Q: The target is mitochondrial glutaredoxin-2 from Podocopida.

Target sequence: MGTASSQLDPEVTEKVSRDVNDLISKHRVVIFAKNICPYCHMAKNVFIEMNEAYHWVDLSKRPDGREMQYFLADLTGQSTVPRVFVNGKCIGGGQETQELYKKGILQNLLNQS

Starting minibinder: GVSEEELERARREAARFLRRKVREAIEEGEKYDLEELEEMINRPKTPEELKKFLIKVLLVIEEEEDYSEGALYVIEVARRIKAEQ

Predicted starting complex, target first:
């Protein structure tokens, strides 16, 4: 399960890189996900319980979704969905998000500015 | 509580539900990877992990509003698991 940056067309990688960076800089919480993914909805529900706005990116519906997932794997070291970003930093997947929430750490991460 | 037999049937019904939804989505042009789906389905290794997985599948069923017979069985078992917590 290696990183995919050397396997992607450089022009596609550049475009995907810009799109990911724009999304994670524009929104406090971004969840890169697929709608038919139980673990993705677990992550979403954490933010719903916190009454925290989140931006949901359904990779299954994007023409470049596979390329974006590969880029996220290269960026974060993990190829799975969900990939959750808070204030521009990856905090992991659904399990990591829930664990940070239960420990009170996620609340602190959200309040950084 | 939930018996081992009920848990195993719910596992099978949850897998069948997720496989069907993904195949339908692919037919509609959505981009899913079937190998990724199977890894996801097989990820739970212990009964406790499976219980947590079923609760997560309940969320997908509710979001999709797909209440087939198998989905209803998963819903019933998952709600009983939640009630134990």
């Amino acid at each position: 399960m290696g990183t995919a940056s050397s396997q992607l067309d450089p022009e596609v990688t550049e475009k995907v890189s810009r799109d990911v960076n724009d999304l994670i800089s524009k929104h406090r919480v971004v969840i890169f996900a697929k709608n038919i993914c139980p673990y993705c909805h677990m992550a979403k529900n954490v933010f719903i319980e916190m009454n925290e706005a989140y931006h949901w990116v359904d990779l299954s519906k994007r023409p470049d979704g596979r390329e974006m997932q590969y880029f996220l794997a290269d960026l974060t070291g993990q190829s799975t969905v969900p990939r959750v970003f808070v204030n521009g930093k990856c905090i992991g997947g659904g399990q990591e998000t829930q664990e940070l929430y239960k420990k009170g750490i996620l609340q602190n991460l959200l309040n950084q500015s | 509580g939930v018996s081992e037999e009920e848990l195993e049937r719910a596992r099978r019904e949850a897998a069948r539900f997720l496989r069907r939804k993904v195949r339908e989505a692919i037919e509609e042009g959505e981009k899913y990877d079937l190998e990724e789906l199977e890894e996801m389905i097989n990820r739970p290794k212990t009964p406790e992990e499976l219980k947590k997985f079923l609760i997560k599948v309940l969320l997908v069923i509710e979001e999709e509003e797909d209440y087939s017979e198998g989905a209803l069985y998963v819903i019933e078992v998952a709600r009983r698991i939640k009630a134990e917590q």

A: All structures and binding effects here are computed, not measured.

Q: Binder Glu30 forms a salt bridge with target Lys61, and binder Leu59 rests against target His41 and Asn45. How does Glu30Asp with Leu59Ser look for binding?

A: Poor: predicted binding deteriorates sharply, and no reliable pose emerges. Shortening both side chains may weaken two separate contacts, but neither substitution can be singled out.

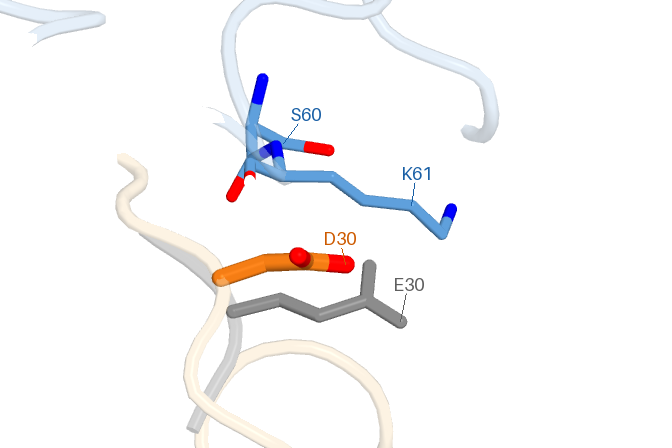
Glu30Asp overlaid on the earlier pose by target Ser60 and Lys61, with the old side chain gray, the new orange and target residues blue. Only one of the repeated predictions is pictured each time, with dashes for its possible hydrogen bonds; the text follows the consensus of the predictions, so the two can differ.

Q: Binder Glu64, in helix 3, has no steady target contact. Does Glu64Gln undermine the starting design?

A: No, it improves predicted binding and becomes the best design so far. Gln64 grazes target Asn35 and Ile36, and binder Glu30 gains contact with target Ser60. A neutral amide may suit this uncharged patch better than a carboxylate.

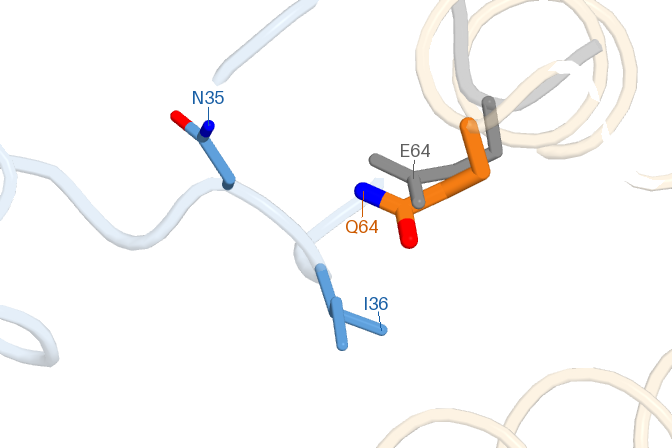
Glu64Gln beside target Asn35 and Ile36.

Q: Binder Lys21, in helix 1, lies against target Ile36. Is Lys21Tyr a help, a hindrance or neither?

A: A major hindrance to predicted binding, leaving no dependable pose. A rigid ring may not fit where the flexible lysine does.

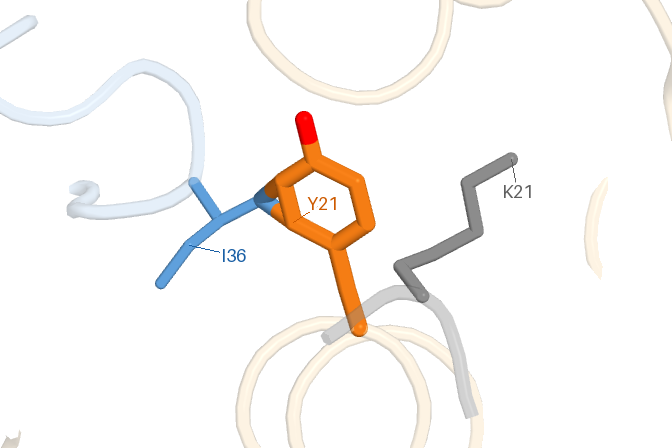
Lys21Tyr beside target Ile36.

Q: Binder Glu35, in helix 2, makes no lasting target contact. What is the net effect of Glu35Asp?

A: No net effect is predicted, so it is not kept. Aspartate retains the charge and likewise stays clear of the target.

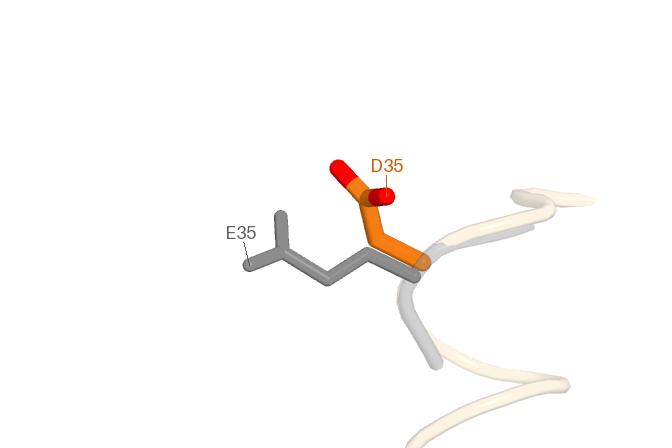
Glu35Asp, with no target residue near enough to draw.

Q: Binder Glu30 meets target Ser60 and Lys61, while binder Phe53 lies against target Pro38 and Tyr39. Which way does Glu30Tyr with Phe53Val shift affinity?

A: Steeply downward, in the prediction, with no trustworthy pose. Lost aromatic packing, a bulkier binder loop or both could be responsible.

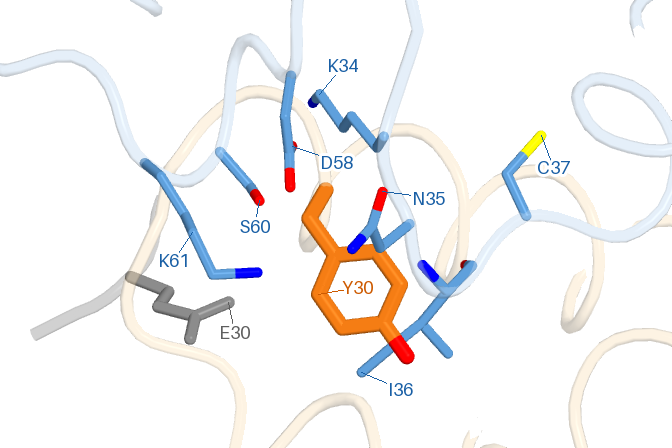
Glu30Tyr overlaid on the earlier pose near target Lys34, Ser60 and Lys61.

Q: Binder Val60, in helix 3, sits against target Ile36 and Pro38. How does Val60Tyr look?

A: Poor; modelled binding is far worse. Tyrosine keeps those partners, reaches target His41 and hydrogen-bonds to the target Ile36 backbone. However, the pose shifts, and binder Val22 and Glu30 trade their packing partners for others. Accommodating the ring seems to cost more than its new contacts repay.

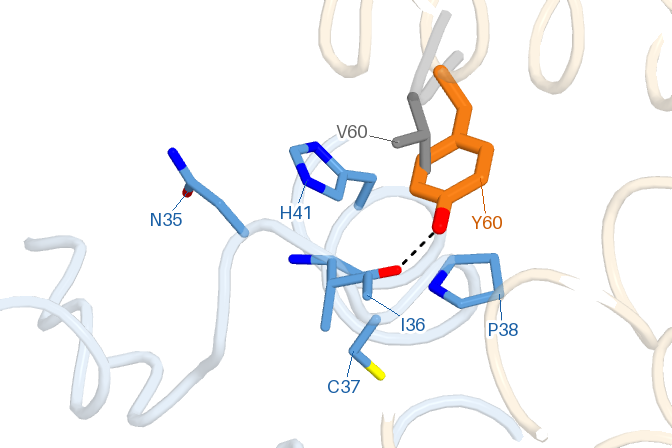
Val60Tyr beside target Ile36, Pro38 and His41.

Q: Binder Leu18 touches target Pro38, and binder Glu30 touches target Ser60 and Lys61. Does Leu18Val with Glu30Ser undermine the best design so far?

A: Yes, predicted binding suffers badly. The variant cannot be placed with confidence, so contacts cannot explain the loss.

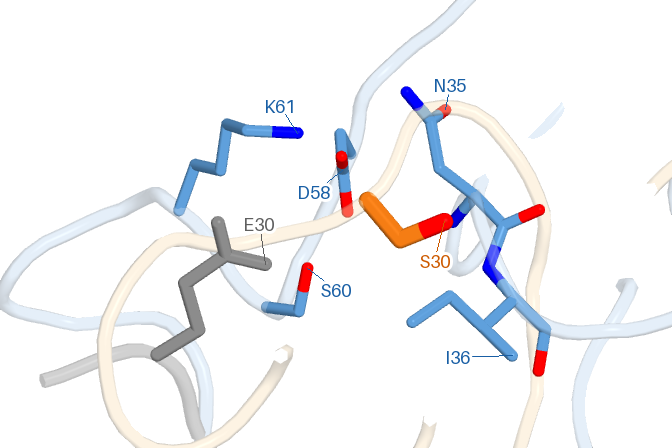
Glu30Ser overlaid on the earlier pose near target Ser60 and Lys61.

Q: Binder Glu8 has no steady partner, while binder Lys56 lies across target Pro38, Tyr39 and Met42. What is your verdict on Glu8Arg with Lys56Ala?

A: A large help to predicted binding, making this the best design so far. Arg8 stays off the interface, and Ala56 still meets target Pro38 and Met42. Binder Lys31 and Val60 gain contact with target Arg66 and His41, respectively, though binder Lys52 nears the like-charged target Lys102. A small, uncharged side chain may let helix 3 settle onto this hydrophobic patch, but Arg8 could also contribute.

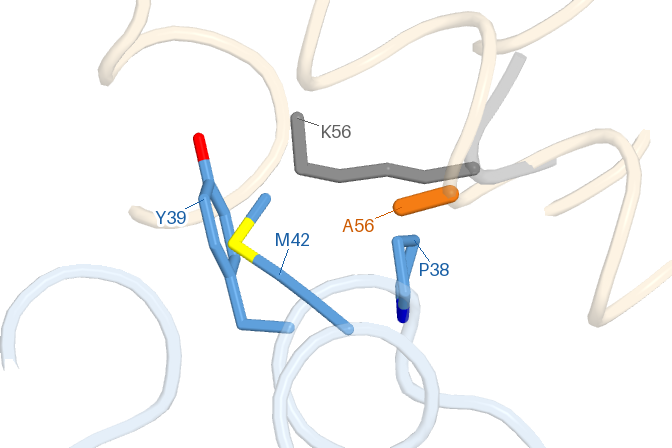
Lys56Ala beside target Pro38, Tyr39 and Met42.

Q: Binder Glu30 pairs with target Lys61, and binder Ala56 meets target Pro38 and Met42. What is the net effect of Glu30Asn with Ala56Lys?

A: A large net loss in predicted binding. Asn30 keeps only target Ser60. Lys56 regains target Tyr39, but binder Phe53 loses target Pro38 and binder Lys31 loses target Arg66. This fits the idea that lysine crowds the patch, although Asn30 may share the blame.

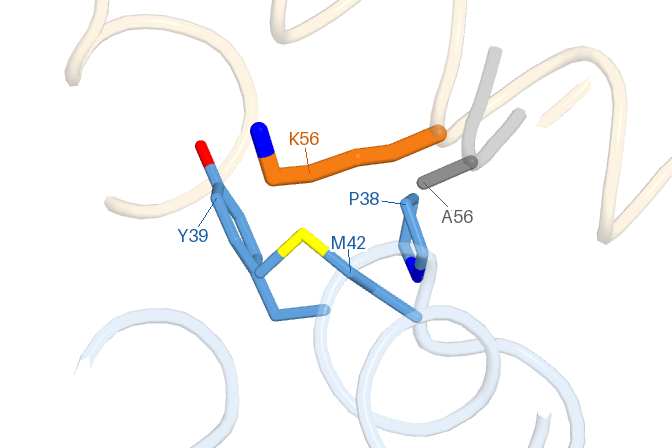
Ala56Lys beside target Pro38, Tyr39 and Met42.

Q: Binder Leu18 contacts target Pro38, and binder Glu63 contacts target His41. In which direction does Leu18Ala with Glu63Asp move affinity?

A: Neither; expected affinity is about the same, and the pair is set aside. Ala18 only brushes target Ile36, while Asp63 keeps target His41. The leucine's contact appears dispensable here.

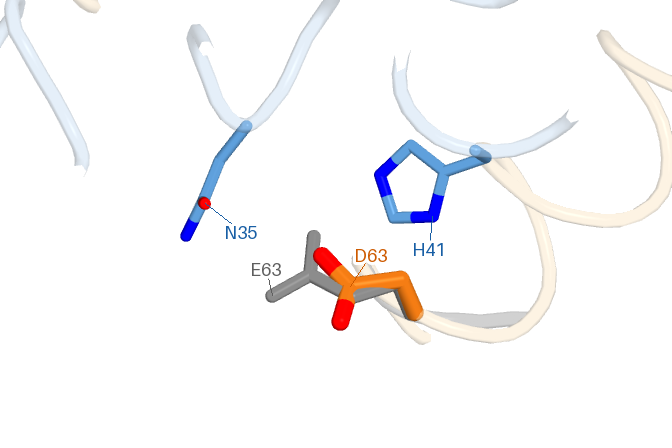
Glu63Asp beside target Asn35 and His41.

Q: Binder Leu18 sits on target Pro38, while binder Glu36 makes a salt bridge to target Lys34 and a hydrogen bond to target Gln69. How does Leu18Trp with Glu36His look?

A: Very poor: computed binding falls steeply, with no reliable pose. Tryptophan may be too bulky, and histidine lacks the negative charge for that bridge. Either could explain it.

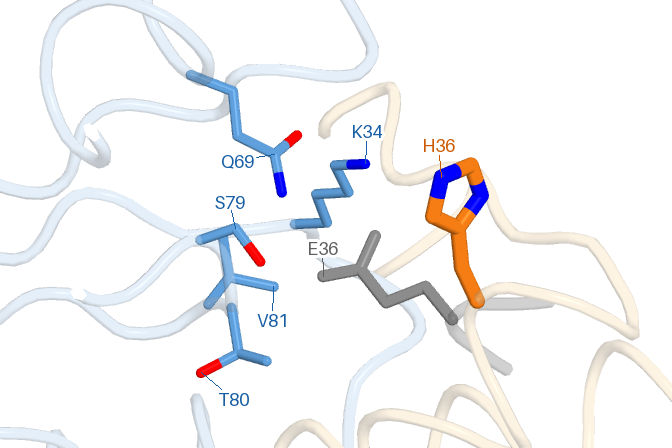
Glu36His overlaid on the earlier pose near target Lys34 and Gln69.

Q: Binder Lys52 is near target Lys102, and binder Ala56 touches target Pro38 and Met42. Does Lys52Ala with Ala56Gly undermine binding?

A: No, it is predicted to keep pace, though it is not adopted. Ala52 skims target Met42 and Gln98, Gly56 skims target Pro38, and binder Val60 gains target Cys37. Relief from repulsion may offset thinner packing.

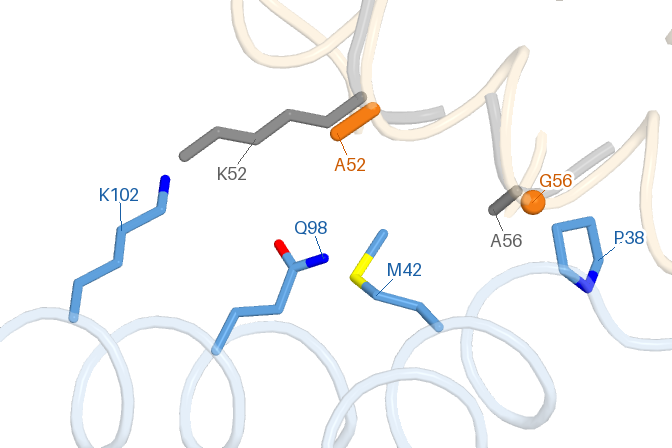
Ala56Gly and Lys52Ala with target Pro38, Met42, Gln98 and Lys102.

Q: Binder Val22 rests on target Ile36, and binder Phe53 on target Pro38 and Tyr39. Does Val22Leu with Phe53Asn help or hinder?

A: It hinders predicted binding. Leu22 makes only faint contact with target Ile36, and Asn53 exchanges packing for a hydrogen bond to target Tyr39. That bond may not replace a buried ring, though the two effects are not separated.

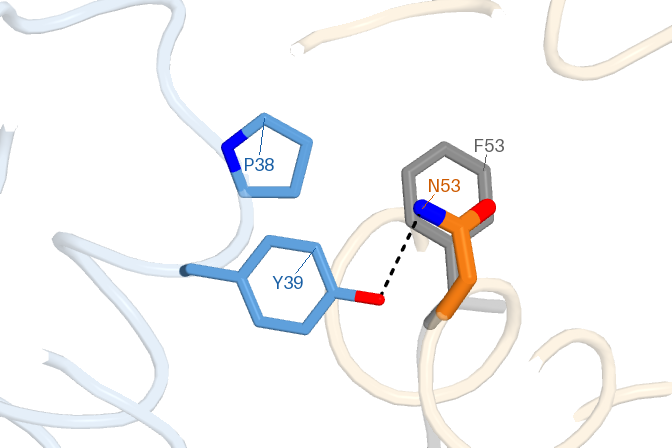
Phe53Asn beside target Pro38 and Tyr39.

Q: With binder Val22 against target Ile36 and binder Lys52 near target Lys102, what is the net effect of Val22Thr with Lys52Arg?

A: Essentially none is predicted, and neither is kept. Thr22 lightly touches target Ile36, and Arg52 still faces a positive charge. Similar shape and similar charge, respectively, probably account for the tolerance.

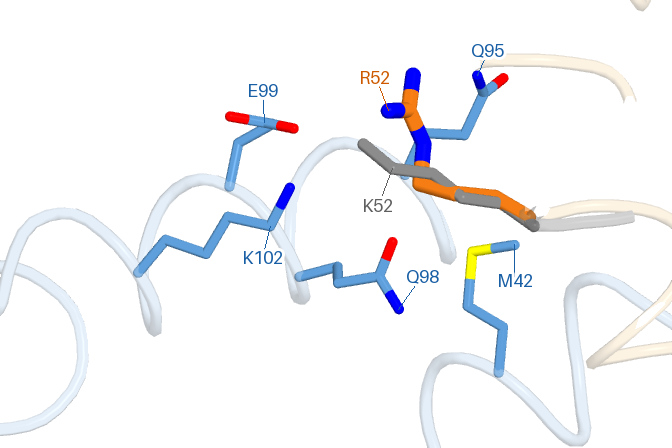
Lys52Arg near target Gln98, Glu99 and Lys102.

Q: Binder Leu59 contacts target His41 and Asn45, and binder Glu63 shares that histidine. Which way does Leu59Ala with Glu63Thr shift affinity?

A: Neither way appreciably, by prediction, so the best design so far stands. Both new residues touch target His41, binder Lys31 gains a hydrogen bond to the target Arg62 backbone, and binder Lys52 no longer sits near target Lys102. Long side chains seem unnecessary here.

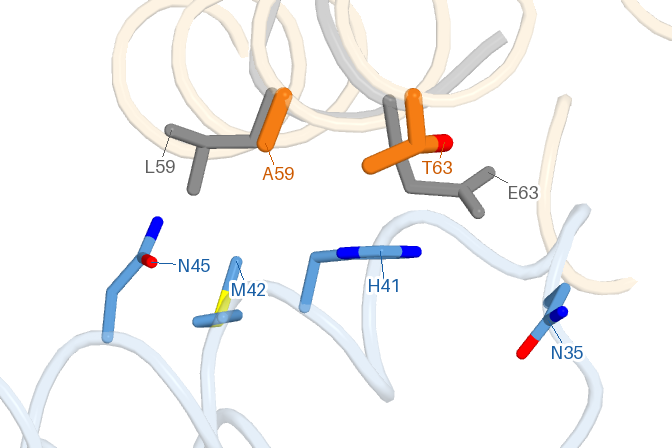
Leu59Ala and Glu63Thr near target His41 and Asn45.

Q: Binder Val60 now meets target Ile36, Pro38 and His41. How does Val60Gly look?

A: Unremarkable: modelled binding is about unchanged, and valine stays. Gly60 just grazes target His41, and binder Lys31 loses target Arg66. A salt bridge gained between binder Glu63 and target Lys44 may compensate.

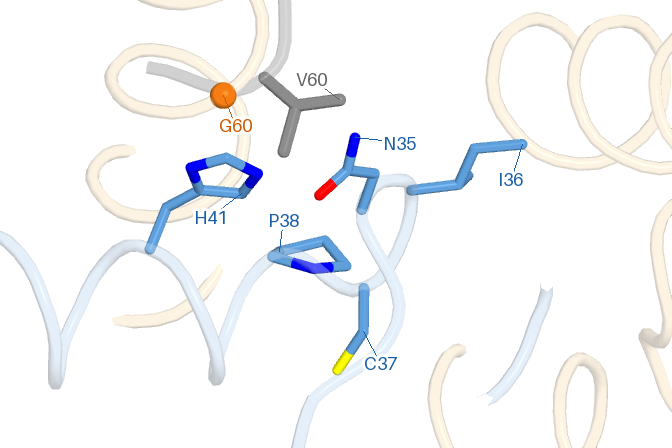
Val60Gly beside target Ile36, Pro38 and His41.

Q: Binder Lys52 faces target Lys102, and binder Ala56 meets target Pro38 and Met42. Does Lys52Asn with Ala56Gly undermine binding?

A: No, it keeps pace in the prediction, without being adopted. Asn52 rests on target Met42 and hydrogen-bonds to target Gln98, while Gly56 only brushes its partners. The gains and losses may cancel.

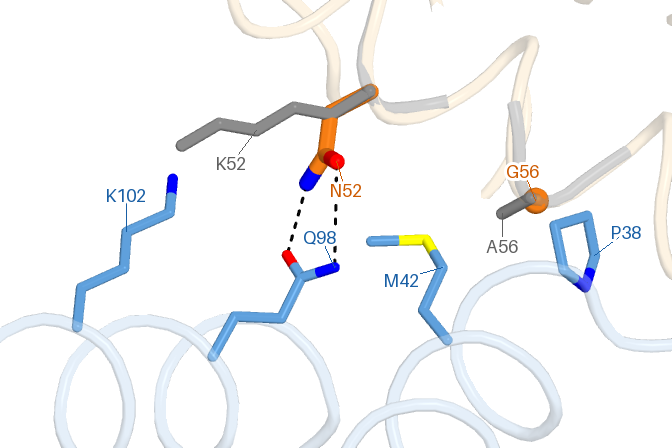
Lys52Asn and Ala56Gly with target Pro38, Met42, Gln98 and Lys102.

Q: Binder Glu30 touches target Ser60 and bridges to target Lys61, while binder Val60 lies against target Ile36, Pro38 and His41. Is Glu30Met with Val60Thr a help, a hindrance or neither?

A: Neither, really: predicted binding holds level, and the pair is not carried forward. Met30 lies against both partners without a salt bridge, while Thr60 retains target Ile36 and His41. Reach and packing may matter more than charge at binder position 30.

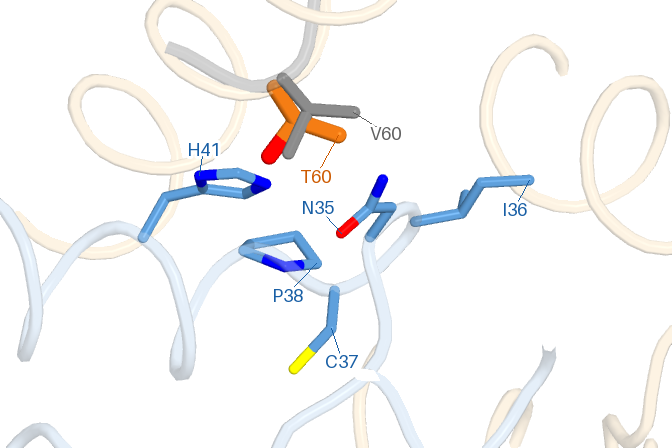
Val60Thr beside target Ile36, Pro38 and His41.

Q: Which design is best overall?

A: The one carrying Glu8Arg, Lys56Ala and Glu64Gln, which has a confidently modelled interface and is predicted to bind far better than the start: GVSEEELRRARREAARFLRRKVREAIEEGEKYDLEELEEMINRPKTPEELKKFLIAVLLVIEEQEDYSEGALYVIEVARRIKAEQ

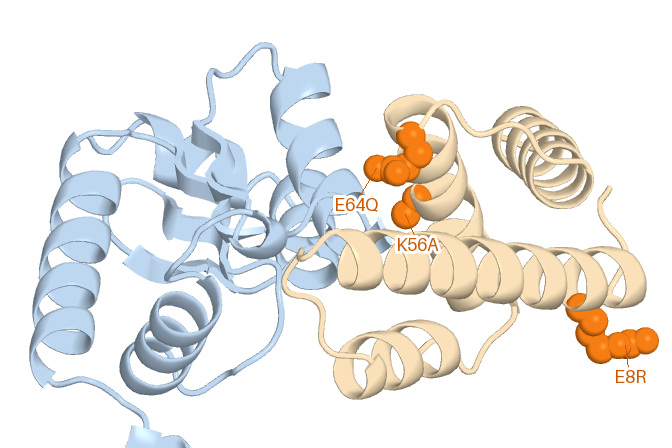
The final complex, target pale blue and binder pale orange, with substituted side chains as orange spheres.

Q: What does this target want from a binder?

A: The predictions favor nonpolar packing around target Ile36, Pro38 and Tyr39, supplied by binder Phe53 and the unvaried Tyr32, Met40 and Val57. Binder Lys31 and Tyr32 add hydrogen bonds to target Ser60, and binder Glu36 pairs with target Lys34. On the binder, the predictions favor neutral glutamine at 64 and, judging from paired substitutions, a small residue at 56 and a long, flexible one at 30. Positions 52 and 63 tolerate several side chains, and 59 accepts alanine. The predictions disfavor tyrosine at 21 or 60 and, less certainly, lysine at 56 or losing the ring at 53 or the acid at 36.